# Designing an antibody Fv against an actinomycete carrier domain

The target is a carrier domain-containing protein from Actinomycetes.

Target sequence: MHEITVTEVGEFLRGLAERLDLDLDGVEITAASLLEEDLEMDSLNLMDFLVMLERKYQVKITDENLREVDTVADVVTLLNELTRASTVAN

Starting Fv, numbered sequentially along each chain: VH: QVQLVESGGGVVQPGRSLRLSCAASGFTFKDDPMHWVRQAPGKGLEWVAVIRKDGSKKYYTDSVKGRFTISRDNSKNTLYLQMNTLRAEDTAVYYCARNVPRISSVIYSGMDVWGKGTTVTVSS VL: DIQMTQSPSSLSASVGDRVTITCRASQSDLGFFNWYQQKPGKAPKLLIYAASRLESGVPSRFSGSGSGTDFTLTISSLQPEDFATYYCQQFNSISSTFGGGTKVEIK

The two are predicted to dock like this:
Amino acid sequence: MHEITVTEVGEFLRGLAERLDLDLDGVEITAASLLEEDLEMDSLNLMDFLVMLERKYQVKITDENLREVDTVADVVTLLNELTRASTVAN
Amino acid sequence: QVQLVESGGGVVQPGRSLRLSCAASGFTFKDDPMHWVRQAPGKGLEWVAVIRKDGSKKYYTDSVKGRFTISRDNSKNTLYLQMNTLRAEDTAVYYCARNVPRISSVIYSGMDVWGKGTTVTVSS
Amino acid sequence: DIQMTQSPSSLSASVGDRVTITCRASQSDLGFFNWYQQKPGKAPKLLIYAASRLESGVPSRFSGSGSGTDFTLTISSLQPEDFATYYCQQFNSISSTFGGGTKVEIK
């Protein structure tokens, strides 16, 4: 049973920085980091990131899921919920 | 009312330059990525360029790279396309388009608002 | 650049027919997949986003499906106002590509 962590998601995001057009050099990524305000995401690169998360973790992220996703911690919580639901349903 | 209005099109000779403008109103322009898309007469849509919200990050289709420059002035709610070294194949209607704002569409991205287009004709 | 192969390039159909338009992306690592409708002399209009979701105000006879590299737009019962050219689009944070378009003509 693998629990997804802020560190894991943060490392994944940093590896995508070029693809997402983000300047993350010297930027600390923490549980409290706001995707838009702290990491300077917009609607293009946020949606691209979410698609990359769906592919990495083999989950579907719906618009209902995303209504309350603002921080890196929110992403991690969502991913853990979705991966547990997928495993149980199998 | 959300609106985009292009201007600056015209007839020019190959090798010359032209600057297009796109005036935005009815939304918070500075927050959204903006696109240029063109359509040659009788042809399909071709994406040309995108610029991110702060204006520092820009990407282009290969056929215009090195010749066209997308830019924005967020204080004037205006998007620009500087077109240098124009070629006959650049003849098209040029549209500006807004990328869908995050607040209204958390789960998708697309070009939800388009201008009416401005026509560029490059001919000898 | 990513290539989009849209087919057919044109079709003729009668009012009430089911119409299917397909797009194939050259790579599956794309961010989003959309469909646009364009009527003569008009700017394109976003029709379907995220492969299968209808934009506000779009009639329910339109539907989208697909994943990976293969995507489909379906009009379940063609209407006279559906005469238009349809474009697929894929994009991510740094690039976008449109398909070549499908002109739908009413017989």
């Amino acid at each position: 049973m693998h629990e997804i962590t802020v560190t894991e998601v943060g490392e994944f995001l940093r590896g995508l920085a070029e693809r997402l057009d983000l300047d993350l050099d010297g930027v600390e990524i923490t549980a409290a980091s706001l995707l838009e305000e702290d990491l300077e995401m917009d609607s293009l690169n946020l949606m691209d990131f979410l698609v990359m998360l769906e592919r990495k973790y083999q989950v579907k992220i719906t618009d209902e899921n995303l209504r309350e996703v603002d921080t890196v911690a929110d992403v991690v919580t969502l991913l853990n919920e979705l991966t547990r639901a997928s495993t149980v349903a199998n | 009312q959300v609106q985009l209005v292009e201007s600056g099109g015209g007839v020019v000779q190959p090798g010359r330059s032209l600057r297009l403008s796109c005036a935005a109103s009815g939304f918070t322009f500075k927050d959204d990525p903006m696109h240029w898309v063109r359509q040659a007469p009788g042809k399909g849509l071709e994406w040309v360029a995108v610029i991110r919200k702060d204006g520092s990050k820009k990407y282009y289709t290969d056929s215009v790279k090195g010749r066209f420059t997308i830019s924005r002035d967020n204080s004037k709610n205006t998007l620009y396309l500087q077109m240098n070294t124009l070629r006959a194949e650049d003849t098209a209607v040029y549209y500006c388009a807004r990328n869908v704002p995050r607040i209204s569409s958390v789960i998708y991205s697309g070009m939800d608002v388009w201008g009416k287009g401005t026509t560029v004709t490059v001919s000898s | 650049d990513i290539q989009m192969t849209q087919s057919p390039s044109s079709l003729s159909a009668s009012v009430g027919d089911r119409v299917t338009i397909t797009c194939r992306a050259s790579q599956s690592d794309l961010g989003f997949f959309n469909w646009y409708q364009q009527k003569p002399g008009k700017a394109p209009k976003l029709l379907i986003y995220a492969a299968s979701r209808l934009e506000s105000g779009v009639p329910s006879r339109f539907s989208g499906s697909g994943s990976g590299t293969d995507f489909t737009l379906t009009i379940s019962s063609l209407q006279p106002e559906d005469f238009a050219t349809y474009y697929c689009q894929q994009f991510n944070s740094i690039s976008s590509t449109f398909g070549g378009g499908t002109k739908v003509e009413i017989k």

Every structure and binding outcome here is a computational prediction, not an assay result.

Round 1. If you tried VL R53->D + VL N92->L, what would you expect for binding? Prediction: a large improvement. The starting Fv has no reliable docking position, and this variant settles into one. Yet VL D53 makes no lasting contact, and VL L92 only grazes target D48 and M52. Removing a positive charge might matter, but the contacts don't explain the gain. Both mutations carry forward.

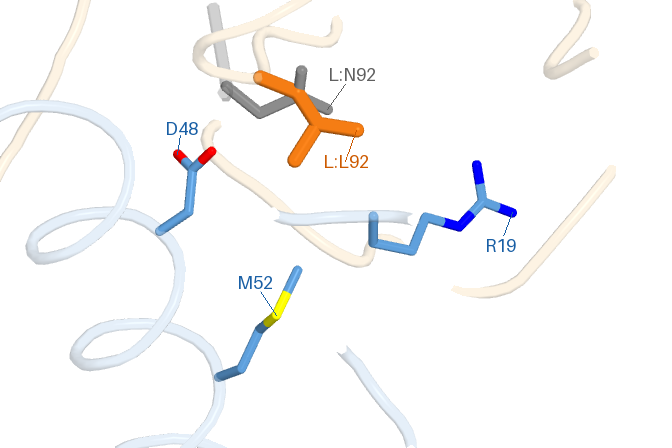
VL N92->L beside target R19, D48 and M52, with the old side chain in gray, the new one in orange and target residues in blue. Only one of the repeated predictions is pictured each time, with dashes for its possible hydrogen bonds; only those that persist from model to model count as bonds in the text.

Round 2. Does VH Y59->P + VL S93->A + VL I94->P improve complementarity with the target? Prediction: no, binding gets much worse. In the best design so far, VH Y59 hydrogen-bonds to target D21, VL S93 hydrogen-bonds to target D48, and VL I94 rests on target R19. The variant cannot be placed with confidence. It loses hydroxyls suited to those aspartates, and the prolines may distort the loops, so there are several suspects.

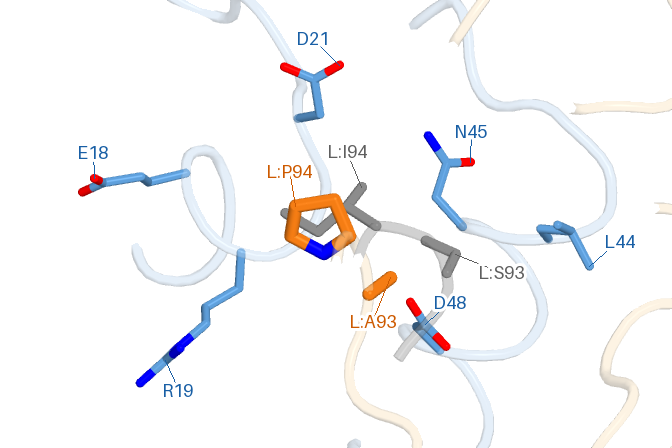
VL S93->A + VL I94->P overlaid on the earlier pose, near target R19, D21, L44 and D48.

Round 3. How does VH K57->S + VL L92->R affect the thermodynamic favourability of binding? Prediction: it goes down. VH K57 in CDR-H2 lies loosely against target D21, E40, D42 and N45, a mostly acidic patch that plausibly suits lysine. The variant docks differently, with VH S57 hydrogen-bonding to target D21 and VL R92 brushing target V51. A new hydrogen bond does not guarantee a better interface.

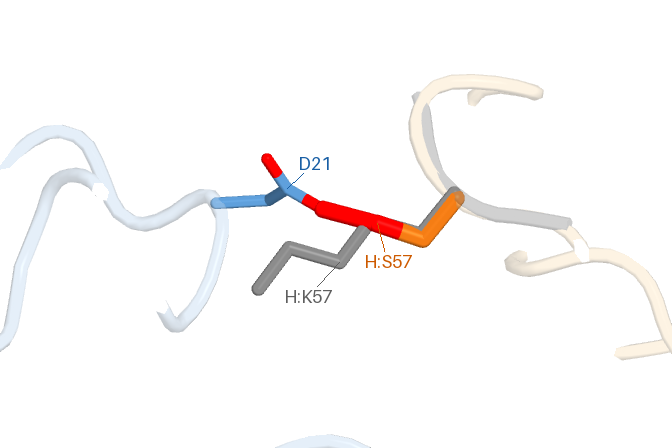
VH K57->S beside target D21, with the old binder overlaid on the new pose.

Round 4. Is the VH Y59->L + VH R102->K variant a weaker or stronger partner? Prediction: weaker, it appears. Leucine cannot supply the hydrogen bond from VH Y59 to target D21, and it loses contact. In CDR-H3, the salt bridge from VH R102 to target D63 also goes. Lysine keeps the charge, but the Fv adopts another pose in which it leans on target E36.

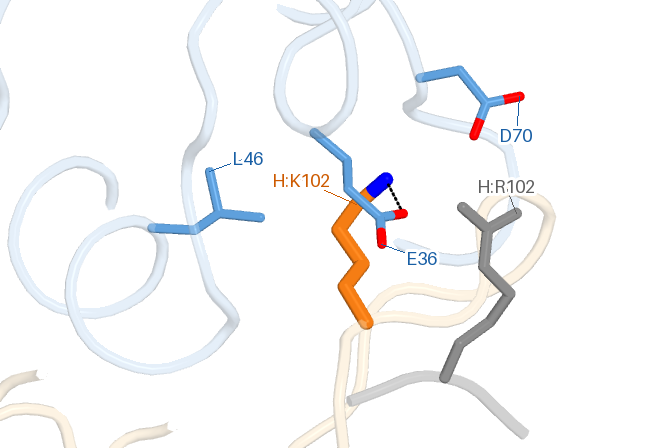
VH R102->K near target E36, L46 and D70, with the old binder overlaid on the new pose.

Round 5. What would you anticipate from VH R102->N + VL S93->G? Prediction: a steep decline. No dependable binding mode emerges. Asparagine cannot form a salt bridge with target D63. Glycine removes the side chain of VL S93, which sits against target L44 and reinforces a backbone hydrogen bond to target D48 with its hydroxyl. Either loss could be responsible.

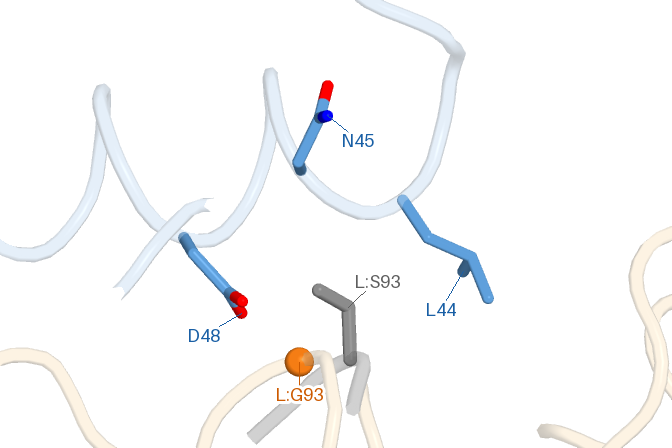
VL S93->G overlaid on the earlier pose, near target L44, N45 and D48.

Round 6. Does VH R102->H + VL Q27->Y give a better fit at the interface? Prediction: no, binding worsens. The Fv docks in another arrangement, where the shorter, mostly neutral VH H102 only skims target E36 and the salt bridge to target D63 is gone. In CDR-L1, VL Q27 hydrogen-bonds to target R19, while its tyrosine replacement finds no stable partner.

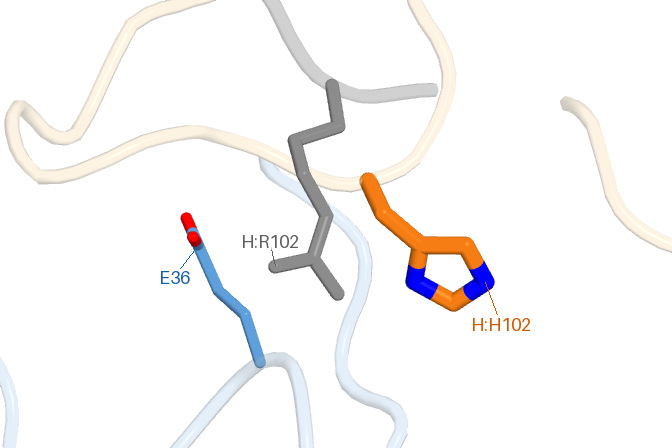
VH R102->H beside target E36, with the old binder overlaid on the new pose.

Round 7. What happens to the favourability of binding with VH S105->D + VL L92->N? Prediction: it falls. VH S105 shares a backbone hydrogen bond with target D63. Aspartate loses that contact, possibly because the like charges repel. Restoring the original asparagine at VL 92 leaves only a light touch on target L44. As the pose shifts, VL F91 also meets target L44, without making up the difference.

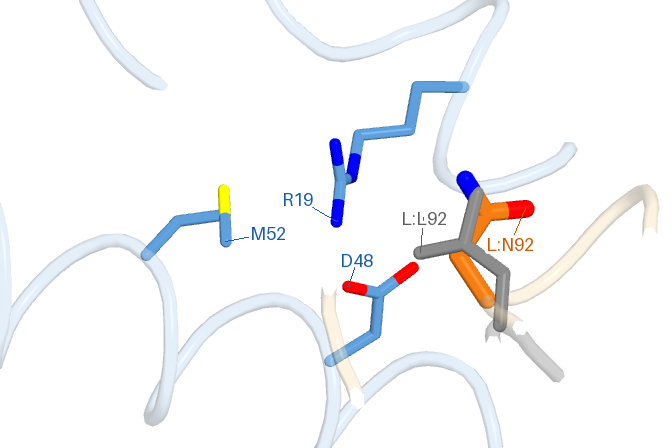
VL L92->N near target R19, D48 and M52.

Round 8. Does VH P101->F + VH R102->G make a weaker or stronger partner? Prediction: much stronger, it appears. VH P101 has no consistent contact, whereas phenylalanine covers target S43 and L44, plausibly burying exposed helix surface. VH G102 gives up the salt bridge to target D63 and just brushes target M47, so that bridge is dispensable here.

Glycine may also let CDR-H3 settle, though the two effects cannot be separated. VH I103 now reaches target T62, the VH S105 backbone bonds to target K60, and VH K57 bonds to the backbone of target E40. This becomes the best design so far.

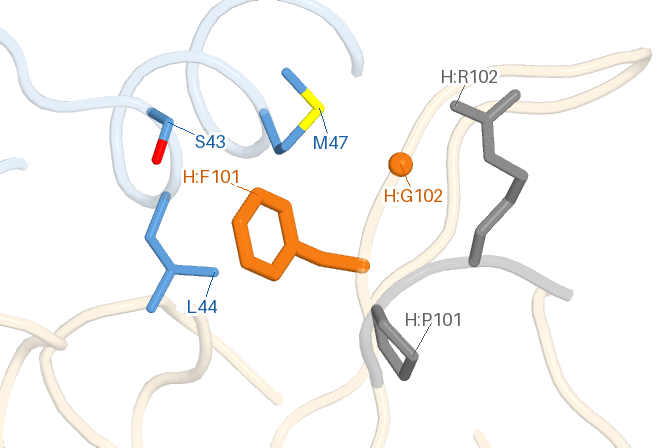
VH P101->F + VH R102->G near target S43, L44 and M47, with the old binder overlaid on the new pose.

Round 9. If you made VH N99->H + VL L30->F, how would binding respond? Prediction: essentially no change. VH H99 sits on target L44 just as asparagine does. VL F30 turns a glancing contact with target R55 into packing and a backbone hydrogen bond, but VH K57 lets go of target E40. Gain and loss may cancel, and neither mutation is kept.

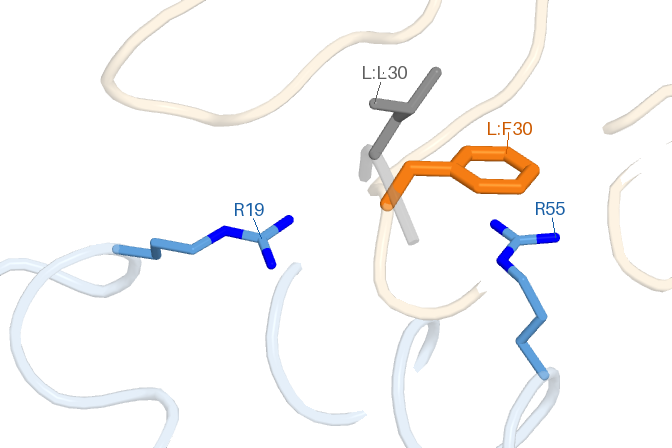
VL L30->F near target R19 and R55.

Round 10. Is complementarity improved by VH G102->L + VH I107->Y + VL F32->T? Prediction: no, binding worsens sharply. VH I107 lies along the target helix at M47, L50, V51 and E54. The bulkier tyrosine keeps only target M47 from that set and meets target D63. VL T32 loses the ring's contacts with target M47 and V51, and VH L102 finds no partner.

VH I103 also slips off target M47 and T62. Poorer coverage of the hydrophobic helix face is a likely cause.

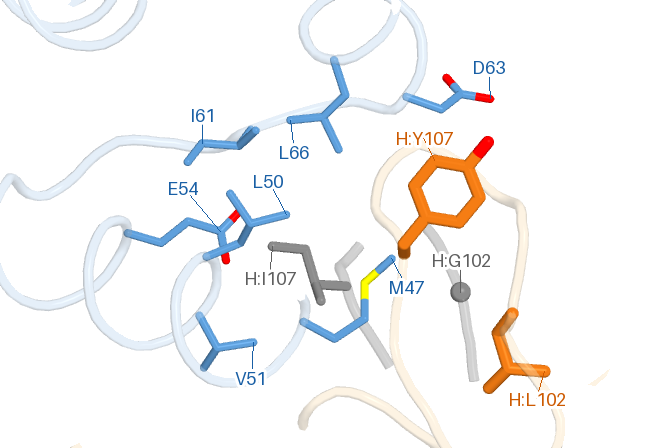
VH I107->Y + VH G102->L near target M47, L50, V51, E54 and D63.

Round 11. How is binding favourability affected by VL G31->P + VL S93->K + VL I94->K? Prediction: it drops a long way. The variant has no convincing pose. The VL G31 backbone hydrogen-bonds to target R55, an arrangement proline may disrupt. Lysine may be too long for the niche VL S93 fills among target L44, N45 and D48, and at VL 94 it would put a positive charge near target R19.

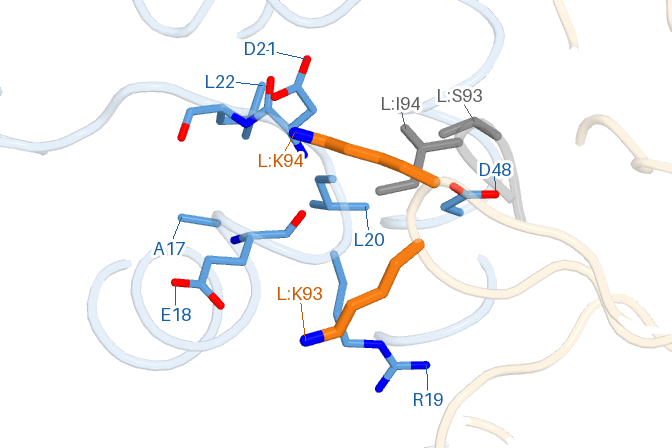
VL S93->K + VL I94->K overlaid on the earlier pose, near target R19, D21 and D48.

Round 12. Is the VH G110->H + VL L30->F + VL L92->S variant a weaker or stronger partner? Prediction: stronger, it appears. VH 110 has no persistent contact before or after. VL F30 makes a backbone hydrogen bond to target R55, and VL S92 trades leucine's packing on target D48 for light contact with target R19 and D48.

Elsewhere, VH K57 bonds to target N45, VH I103 reaches target I61, and VH S104 pairs backbone to backbone with target D63. Some packing on target R19, L44 and N45 is lost. The gain may come from this subtle reseating, and all three mutations carry forward.

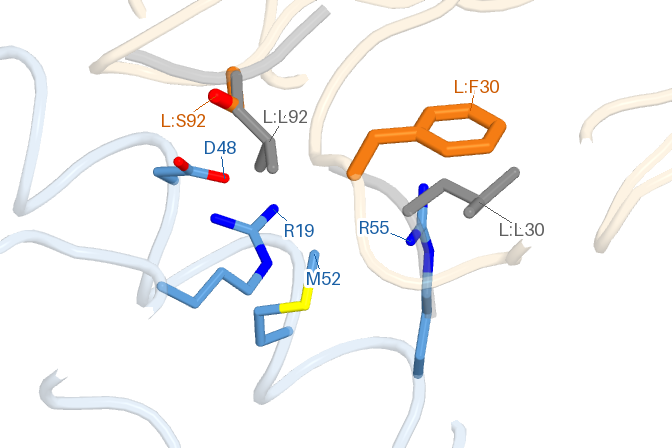
VL L30->F + VL L92->S near target R19, D48, M52 and R55.

Round 13. What outcome would you expect from VH I103->V + VH S105->D + VH S109->K? Prediction: a large decline. VH K109, replacing a barely engaged serine, gains a salt bridge to target D48 and lies on target L44 and M47. The VH D105 backbone bonds to target K60.

However, the shorter VH V103 no longer reaches target I61, VH S104 loses its bond to target D63, and VH K57 releases target E40 and N45. The new bonds apparently cannot repay these losses.

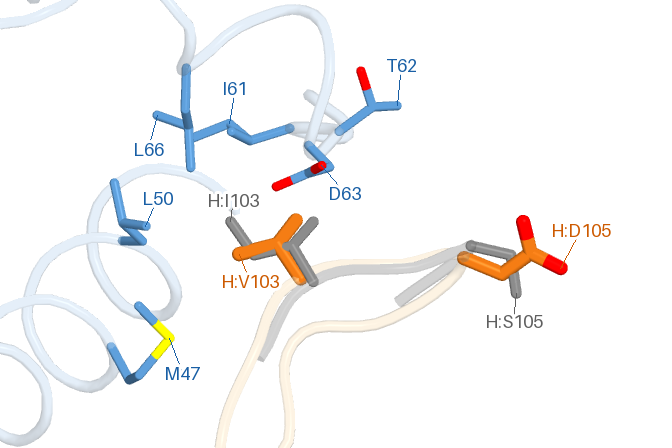
VH I103->V + VH S105->D near target M47, I61, T62, D63 and L66.

Round 14. Does VH I103->M + VL I94->P complement the target better? Prediction: no, binding is far worse. No trustworthy pose remains. VH I103 nestles among target M47, I61, T62, D63 and L66, where flexible methionine may fit less snugly. VL I94 rests on target D21, and proline there could bend CDR-L3, a suspicion shared with round 2.

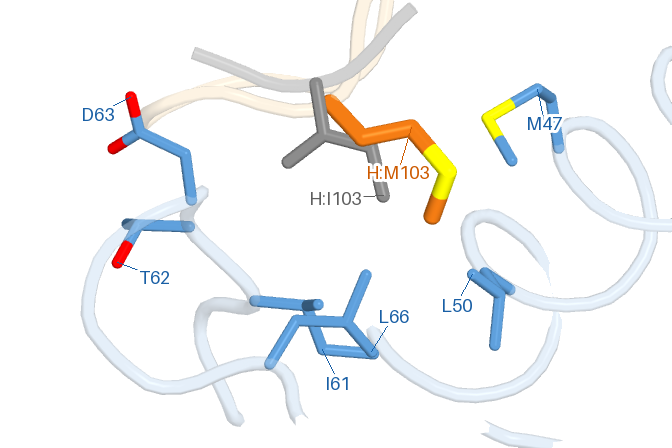
VH I103->M overlaid on the earlier pose, near target M47, I61, T62, D63 and L66.

Round 15. Is binding more or less favourable with VH V106->A + VL F32->N? Prediction: less favourable. VH 106 only grazes target K60 either way. VL F32 covers target M47, D48 and V51, whereas the small, polar asparagine just skims V51, making it the likelier cause. VH K57 gains a salt bridge to target D42, but VH I103 leaves target M47 and VH S104 loses its bond to target D63.

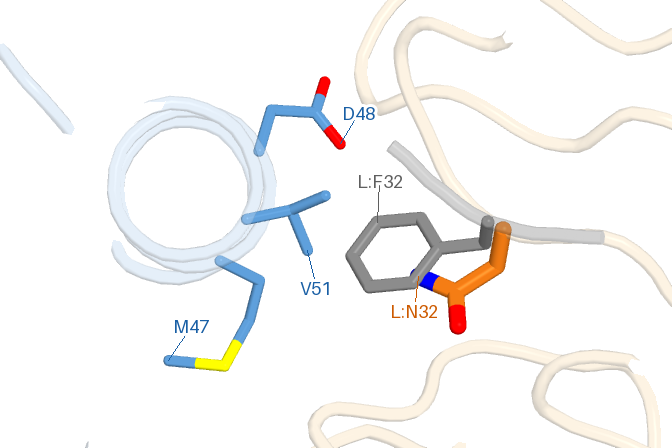
VL F32->N near target M47, D48 and V51.

The best design overall comes from round 12. It carries VH P101->F + VH R102->G + VH G110->H + VL L30->F + VL R53->D + VL N92->S, has a confidently modelled interface, and is predicted to bind far better than the start.

Final Fv: VH: QVQLVESGGGVVQPGRSLRLSCAASGFTFKDDPMHWVRQAPGKGLEWVAVIRKDGSKKYYTDSVKGRFTISRDNSKNTLYLQMNTLRAEDTAVYYCARNVFGISSVIYSHMDVWGKGTTVTVSS VL: DIQMTQSPSSLSASVGDRVTITCRASQSDFGFFNWYQQKPGKAPKLLIYAASDLESGVPSRFSGSGSGTDFTLTISSLQPEDFATYYCQQFSSISSTFGGGTKVEIK

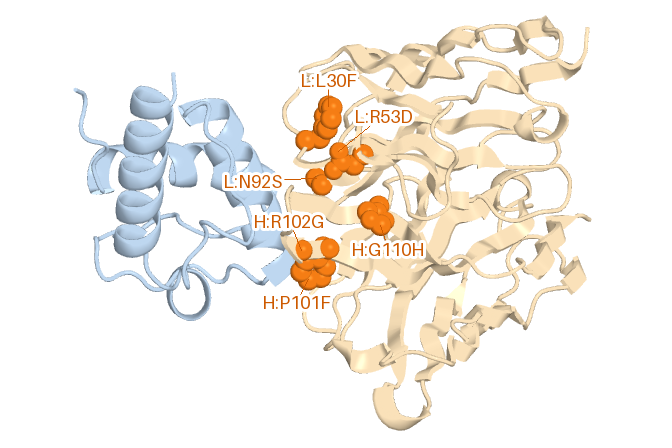
The final complex, with the target in pale blue, the binder in pale orange and side chains that differ from the start as orange spheres.

So what does this target want? The predictions favor hydrophobic cover for its helix face at L44, M47, L50 and V51 and for the adjoining loop at I61 and L66. That means aromatic rings at VH 101 and VL 32 and isoleucines at VH 103 and VH 107, with glycine at VH 102 perhaps allowing the fit.

Around that core, they favor polar partners: serine at VL 93 for target N45 and D48, tyrosine at VH 59 for target D21, lysine at VH 57 for target E40 and N45, and arginine at VH 52 for target D42. Backbone hydrogen bonds tie CDR-L1 to target R19 and R55, and VH S104 to target D63.

Since every round combines mutations, the warnings are inferences. The predictions argue against replacing VL S93, shrinking VL F32, reshaping the CDR-H3 isoleucines, and placing proline at VL 94 or aspartate at VH 105. They also disfavor adding a salt bridge at the expense of the existing fit.